The target was an archaeal DUF5615 domain-containing protein, possibly one domain of a longer chain: MKCKFFCDENITKKLHNTIKNYGFQVDSVRNRKIFGIRNGDLIALLNSENFILITFDKDFLEQKYTVRQGIIIIDVNPNRDEFTIPLFERFLDLLKKDKIDCTNKKIVLNQEFLSNFD

The starting binder was a 121-residue nanobody, numbered here sequentially rather than by an antibody scheme: QVQLQESGGGVVGPGGSLRLACAFSGRTFSDYAMAWFRQTPGEERDFVAAIFTDPGLTSYGDFVEGRFTITRDNAKNTVNLQMNFLKPEDTADYYCAAVDVAEVSLNEIYWGQGTQVTVSS

In silico complex, binder last:
Amino acid sequence: MKCKFFCDENITKKLHNTIKNYGFQVDSVRNRKIFGIRNGDLIALLNSENFILITFDKDFLEQKYTVRQGIIIIDVNPNRDEFTIPLFERFLDLLKKDKIDCTNKKIVLNQEFLSNFD
Amino acid sequence: QVQLQESGGGVVGPGGSLRLACAFSGRTFSDYAMAWFRQTPGEERDFVAAIFTDPGLTSYGDFVEGRFTITRDNAKNTVNLQMNFLKPEDTADYYCAAVDVAEVSLNEIYWGQGTQVTVSS
């Protein structure tokens, strides 16, 4: 898969592994052992290594945070695996079908977003 | 304008050590995340190590396996990569990179000219 994902510290191991099992390259704050990384440093990493960011943190909607490959902000309540994983699996299916291009975009991923592809 | 100059490359036998240095000039060094990448002909650049603006925070590529150490000296505007227990597969051009952590576009990545590391018997 050409898309590479990077999970911030709040993304669970189960979601990380789900992405990997779909055949995508994925790394994380946890794997890199960079807990507490400041947003500027994280952005630098993501753009230098061409990662798409996966996060729960809506601060990344701010104009100053630009990730060239894209930002996926998971918007579920509660943000637990039983709700997050099925949502993200639908998103990954659409990516595999070339229905979504994340480049230079900030995607707020929720049921409303996905309903546009029914 | 940010300028980066690498030094310290060379030829060494397997199991040997080298220390790469990167001199930074042109801007305020402490505002930059610094990294080393490596590249073999025909391949994409591989991430080696990074040292962030938070001085205690570093990251390493999986292939490093604890053998390399990145450090920065904000007083001397240098970043160093200590490479120990070198293997033939570490043979590559090593590039220093700098990113202003307030900048998020690829156009704000500054690269050095590279320094060759060759590990041969």

The site combined a helical surface, including target G40, D41, I43, A44, L45, N47, S48 and E49, with loops carrying I34, F35 and I37 on one side and K64, Y65, T66 and R68 on the other. The nanobody's CDR2 loop covered target I34, I37, D41 and L45, with binder T53 hydrogen-bonded to D41. CDR3 lay along the helix, and framework residues F37 and F47 together reached target R32, S48 and E49. All structures and binding effects described here were computed, not measured.

The first candidate carried L57R in CDR2, where the leucine had rested against target I34 and I37. According to the prediction, the edit made the binder worse at holding the target. The arginine kept I37 and hydrogen-bonded to the backbone of target F35, but lost I34. A polar bond was probably poor payment for a leucine's fit between two isoleucines.

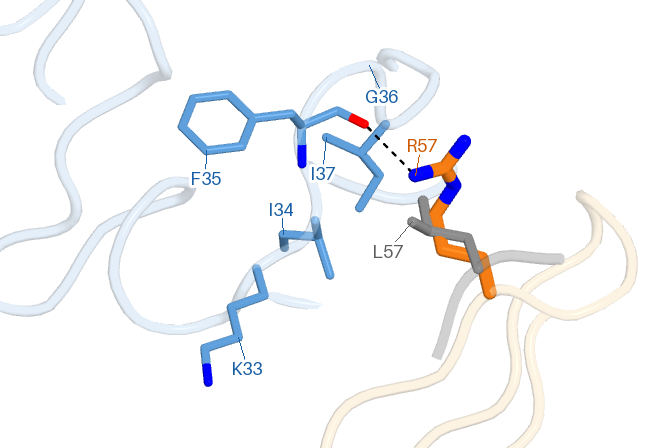
L57R beside target I34, F35 and I37, with the old side chain gray, the new one orange and the target's residues blue. Here and below, any dashes link polar atoms that lie close in one sampled model; only those that persist from model to model count as bonds in the text.

The next candidate combined A33R in CDR1 with V104Q in CDR3. The alanine had only grazed target D41 and A44, while the valine had touched I43. With these edits, the binder was expected to bind far less tightly. No reliable pose emerged, so there were no new contacts to read, and neither edit could be blamed alone.

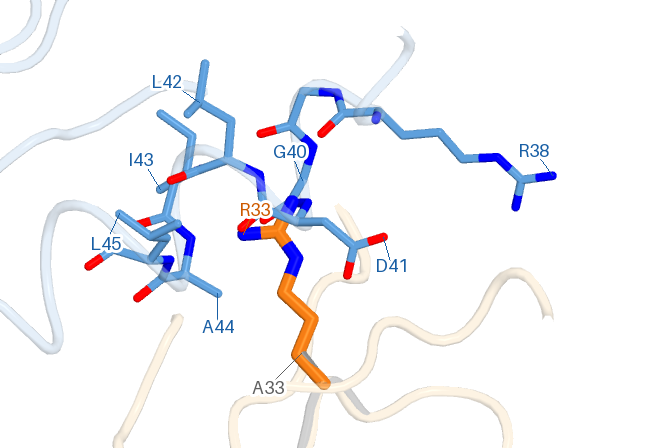
A33R near target D41, A44 and L45, with the variant laid onto the earlier pose.

L57F revisited the leucine beside target I34 and I37, together with S105T at a CDR3 position lacking any steady contact. Swapping in the pair left a weaker predicted binder. The phenylalanine met both isoleucines and T105 remained free, but binder F37, F47 and I109 lost contact with target E49, R32 and S48, respectively. The larger ring may have altered the seating, although the two edits were not separated.

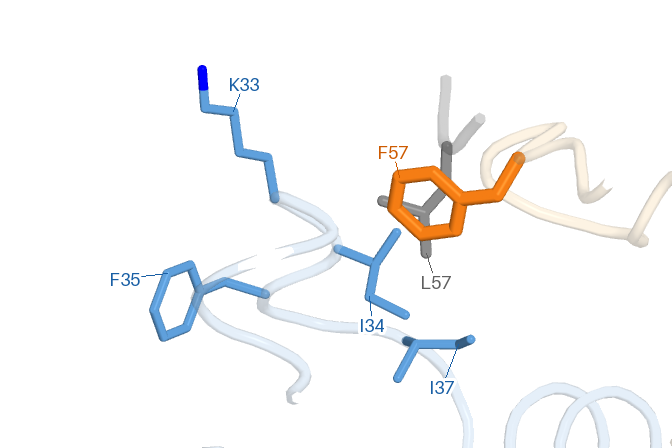
L57F beside target I34, F35 and I37.

A33Y and V104E then replaced the alanine near target D41 and A44 and the valine on I43. The prediction made this binder far better at holding the target, and it became the working design. Y33 lay across target A44 and L45 and hydrogen-bonded to S48, whereas E104 found no steady partner. In CDR2, F52 gained target I34 and D54 gained a backbone hydrogen bond to D41, though two contacts elsewhere lapsed. The tyrosine, offering a ring for nonpolar side chains and a hydroxyl for serine, was the likelier contributor, but the edits had arrived together.

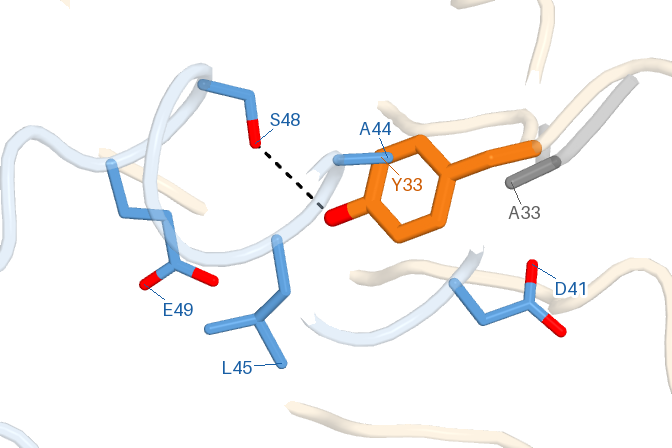
A33Y beside target A44, L45 and S48.

N107P changed a CDR3 asparagine that had brushed target N47, T66 and R68. With proline there, the binder was expected to bind about as tightly, and the edit was set aside. P107 settled against N47 and T66, and binder F47 regained target R32, but these contacts evidently added little on their own.

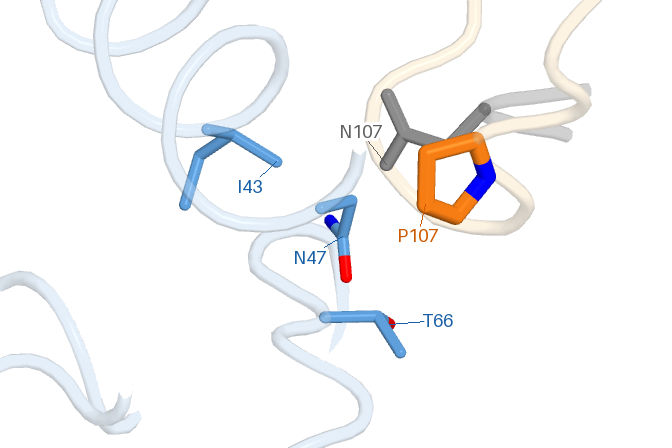
N107P near target I43, N47 and T66.

D54K reversed the charge of the CDR2 residue whose backbone bonded to target D41. Swapping in lysine gave a much weaker binder in the model. The backbone bond survived, so the contacts did not explain the loss. One possibility was that nearby target K33 and R38 made a positive charge unwelcome.

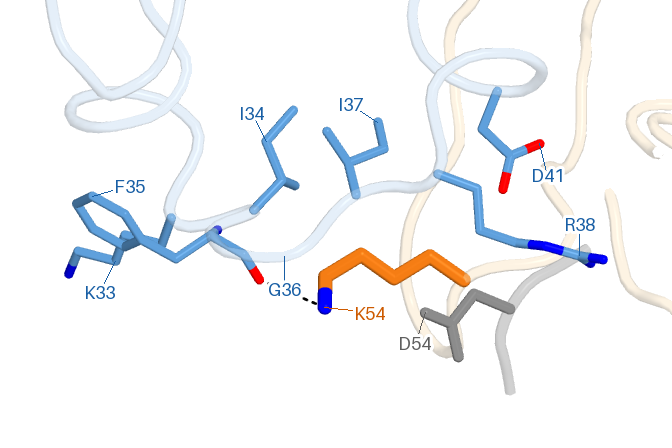
D54K near target K33, R38 and D41.

V101A shortened a CDR3 side chain lying against target G40. According to the prediction, the binder was no better or worse at holding the target, and valine stayed. The alanine touched G40 and D41, and binder E104 reached target Y65, while Y33 lost its bond to target S48. Since glycine leaves the helix backbone exposed, a small side chain was probably enough here.

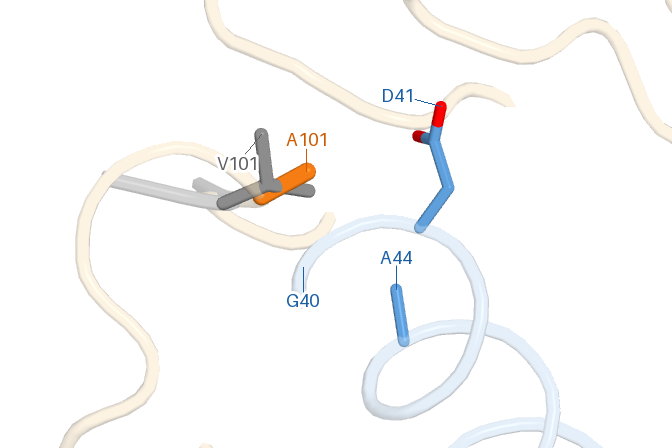
V101A beside target G40, D41 and A44.

The next candidate carried F52H, S59Q and I109F. F52 had covered target I34, I37, D41 and L45, S59 had hydrogen-bonded to R32, and I109 had touched S48. With all three edits, binding was expected to be far less tight. The pose shifted. H52 bonded to D41 and kept L45 but lost both isoleucines, Q59 moved to L45 and E49, and F109 only skimmed the helix. Lost hydrophobic cover was a plausible cause, though no edit was isolated.

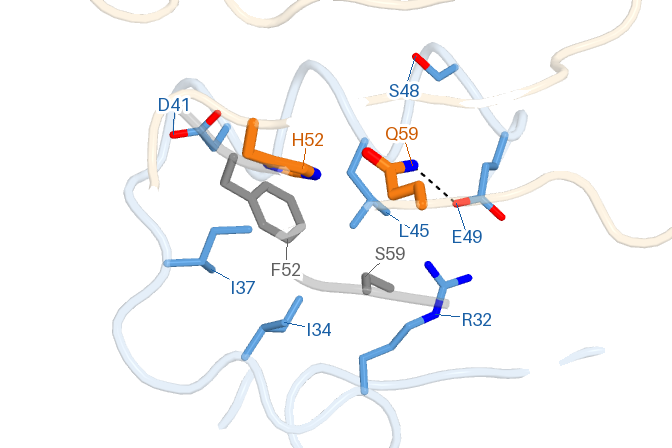
F52H and S59Q near target R32, I34, I37, D41, L45 and E49.

Y33L, E103Y and N107L were tried together. Y33 had engaged target A44, L45 and S48, E103 in CDR3 had formed a salt bridge with K64, and N107 had made only glancing contacts. Swapping them in left a far weaker predicted binder. L33 kept A44 and L45 without the bond to S48, Y103 touched K64 without pairing charges, and L107 met T66 and made a backbone bond to R68. The lost polar interactions may have outweighed the gains.

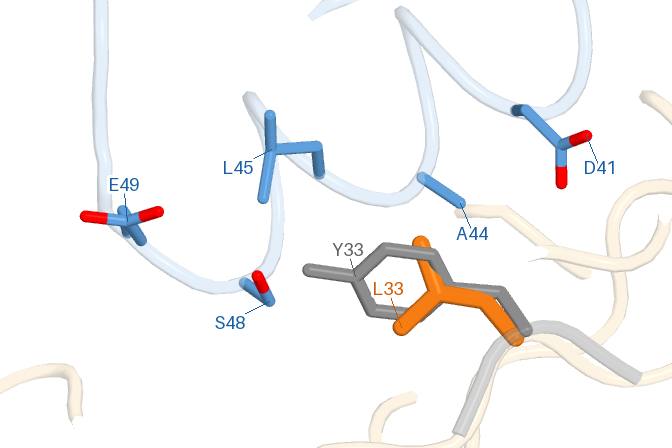
Y33L beside target A44, L45 and S48.

Y33N altered only the tyrosine spanning target A44, L45 and S48. According to the prediction, it made the binder far worse at holding the target, and no dependable pose was found. This single edit showed how much the modelled complex relied on Y33. Asparagine could form hydrogen bonds, but presumably lacked the reach and nonpolar surface of the ring.

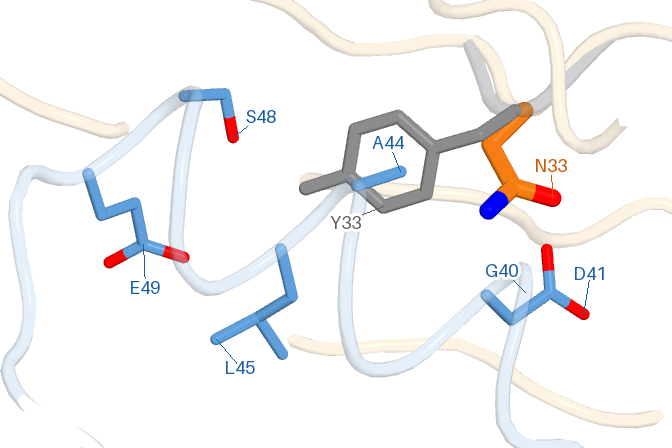
Y33N near target A44, L45 and S48, with the variant laid onto the earlier pose.

F52N replaced the phenylalanine over target I34, I37, D41 and L45. With asparagine, the binder was expected to bind much less tightly. The model could not place it with confidence. As with the earlier histidine, a more polar residue seemed a poor match for this largely hydrophobic patch.

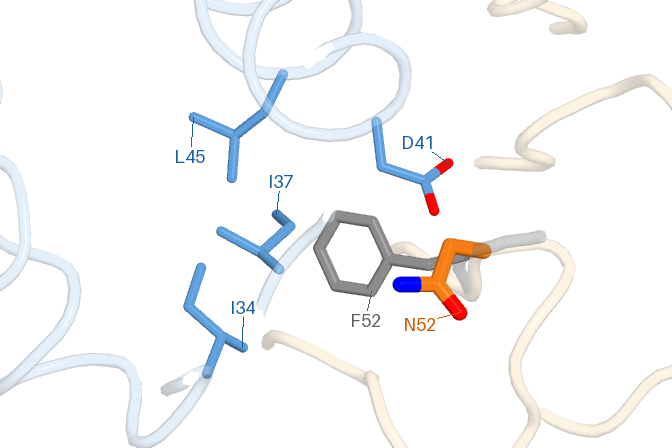
F52N near target I34, I37, D41 and L45, with the variant laid onto the earlier pose.

G56S, N107P and I109V came next. G56 in CDR2 had no steady partner, N107 lay loosely by target N47, T66 and R68, and I109 rested on S48. Swapping in the three gave a stronger predicted binder, which became the working design. S56 stayed free, P107 met N47 and made a backbone bond to R68, and V109 kept S48. Binder F47 and V101 also regained target R32 and D41, respectively. Because N107P alone had been neutral, the gain apparently required at least one of its companions, perhaps through a better-seated CDR3.

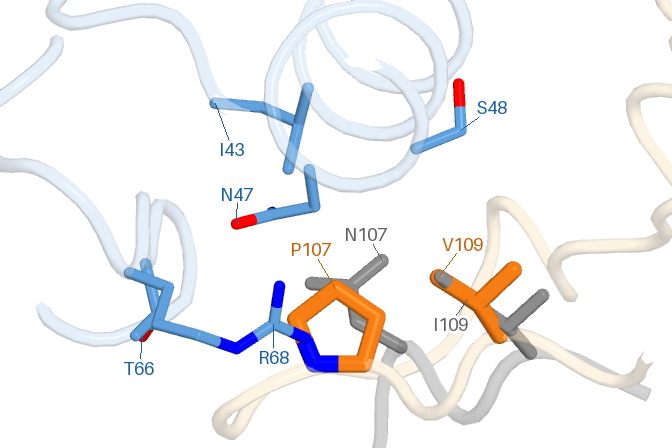
N107P and I109V near target N47, S48, T66 and R68.

E104T changed a glutamate that by now leaned on target K64. According to the prediction, the binder became better at holding the target, and the edit was carried forward. T104 nestled against target I43 and Y65, hydrogen-bonded to the backbone of K64, and paired its own backbone with that of T66. Neighboring binder S105 gained bonds to K64 and T66 as well. Threonine's methyl and hydroxyl groups probably suited a spot where nonpolar side chains adjoined exposed backbone, letting CDR3 lie closely along the target loop.

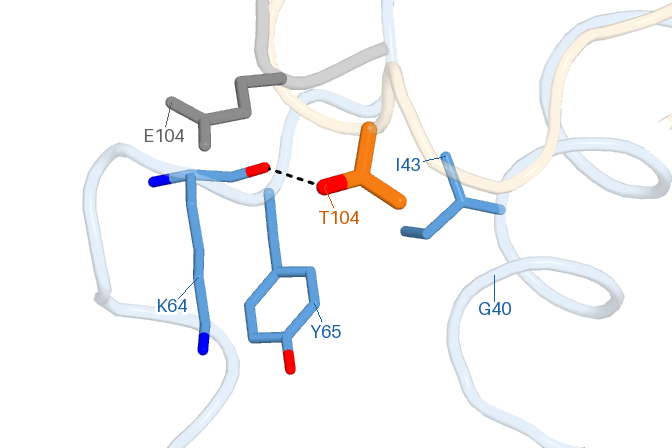
E104T beside target I43, K64 and Y65.

S59D and V101L replaced the serine bonded to target R32 and the valine against G40 and D41. With this pair, the binder was expected to bind far less tightly, and both were dropped. D59 formed a salt bridge with R32 but sat near the like charge of target E49. L101 kept the valine's partners, while binder T104 lost I43 and its bond to the K64 backbone. Charge repulsion, crowding by the leucine, or both could have been responsible.

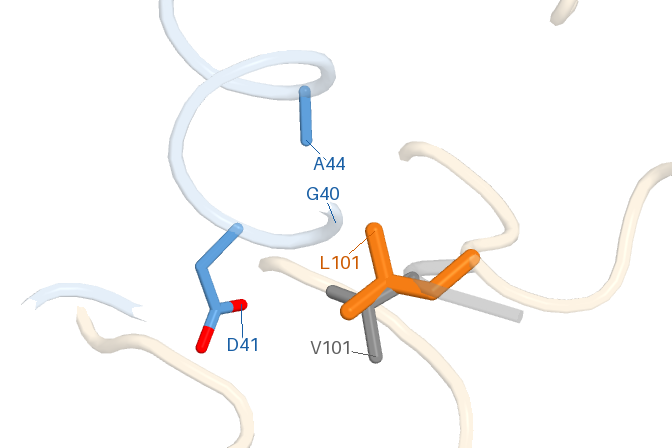
V101L beside target G40, D41 and A44.

Y33Q, T104V and P107Q changed the tyrosine on the helix, the threonine along target K64 to T66, and a proline now touching I43, N47, T66 and R68. Swapping them in left a much weaker binder in the model. Q33 bonded to D41 and touched A44 but lost L45 and S48. Q107 retained only the backbone bond to R68, and both V104 and S105 came away from the target loop. Valine resembles threonine without its hydroxyl, which suggested a role for that group, though the other edits clouded the comparison.

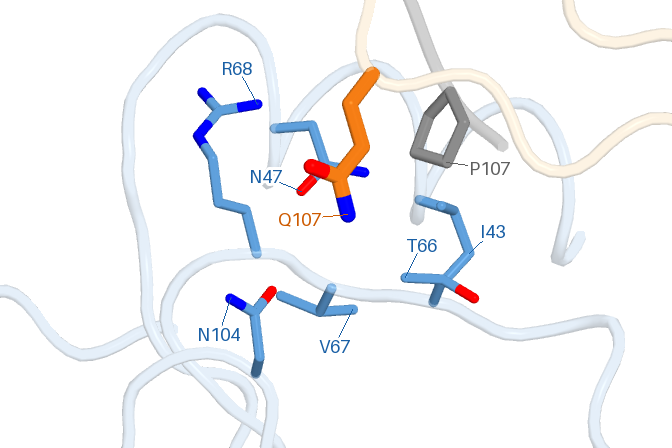
P107Q near target I43, N47, T66 and R68.

Y33G and S105D removed the ring over target A44 and L45 and replaced the serine bonded to K64 and T66. The prediction made the binder far worse at holding the target. G33 was left with a faint contact to D41, and D105 hardly reached K64 despite its opposite charge. Two anchoring points had loosened at once, and their shares of the loss could not be separated.

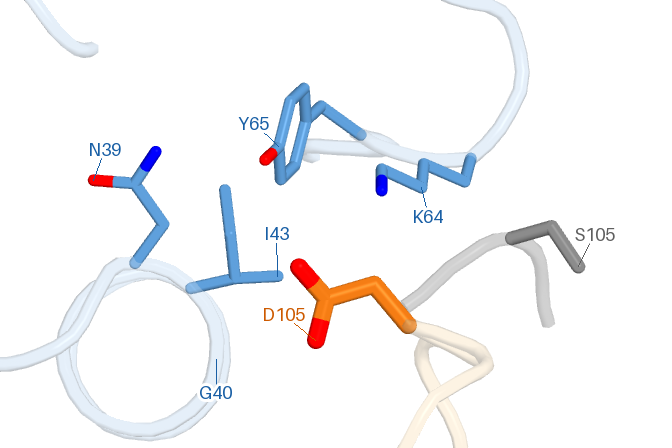
S105D near target I43, K64 and Y65, with the old binder laid onto the new pose.

Y33K put lysine in place of the tyrosine contacting target A44, L45 and S48. With it, the binder was expected to bind far less tightly, and no credible pose was obtained. Although target D41 was nearby, a flexible, charged chain apparently could not stand in for the ring, in keeping with the earlier arginine candidate.

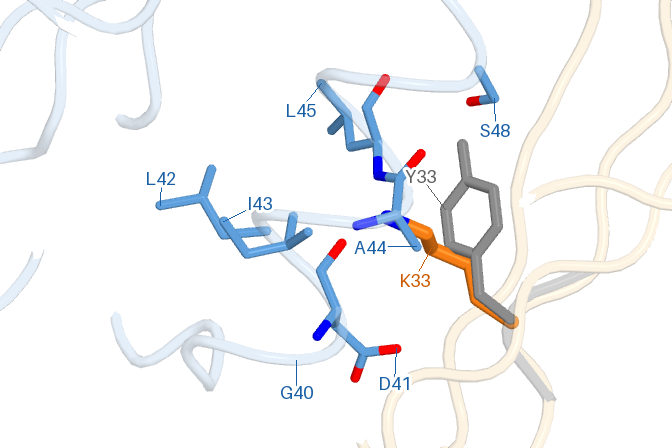
Y33K near target D41, A44, L45 and S48, with the variant laid onto the earlier pose.

T58W enlarged a CDR2 residue that had scarcely reached target R32 and I34. Swapping in tryptophan left a predicted binder of about equal strength, so threonine was retained. W58 made the same marginal contacts, and binder Y33 lost its bond to target S48. The added bulk probably lay outside the interface.

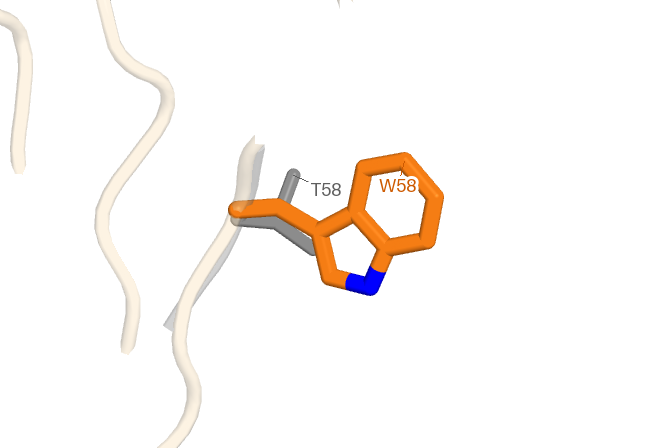
T58W, with no target residue close enough to be drawn.

The best design overall was the working design reached with E104T, which differed from the start by A33Y, G56S, V104T, N107P and I109V. It was predicted to bind far more tightly than the starting nanobody, with a confidently modelled interface: QVQLQESGGGVVGPGGSLRLACAFSGRTFSDYYMAWFRQTPGEERDFVAAIFTDPSLTSYGDFVEGRFTITRDNAKNTVNLQMNFLKPEDTADYYCAAVDVAETSLPEVYWGQGTQVTVSS

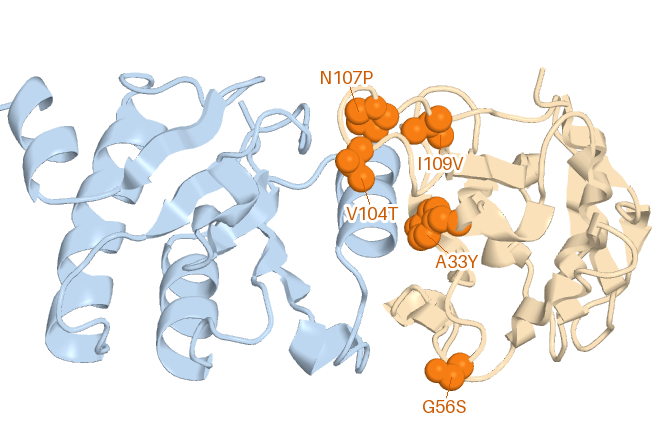
The whole final complex, with the target pale blue, the binder pale orange and side chains differing from the start as orange spheres.

For this target, the predictions favored an interface built around two aromatic binder residues: Y33, covering target A44 and L45 with its hydroxyl near S48, and F52, covering I34, I37 and L45. Leucine at binder 57 completed the hydrophobic patch, T53 hydrogen-bonded to target D41, and framework F37 and F47 supported the R32, S48 and E49 edge. In CDR3 they favored a small side chain at 101 and threonine at 104, which with S105 bonded to the target's K64 to T66 loop. P107 and V109 belonged to a favorable combination without earning separate credit. The clearest things to avoid were nonaromatic replacements at binder 33, polar residues at 52, arginine at 57 and lysine at 54. Less certainly, the predictions argued against an acid at 59 or 105 and extra bulk at 57 or 101.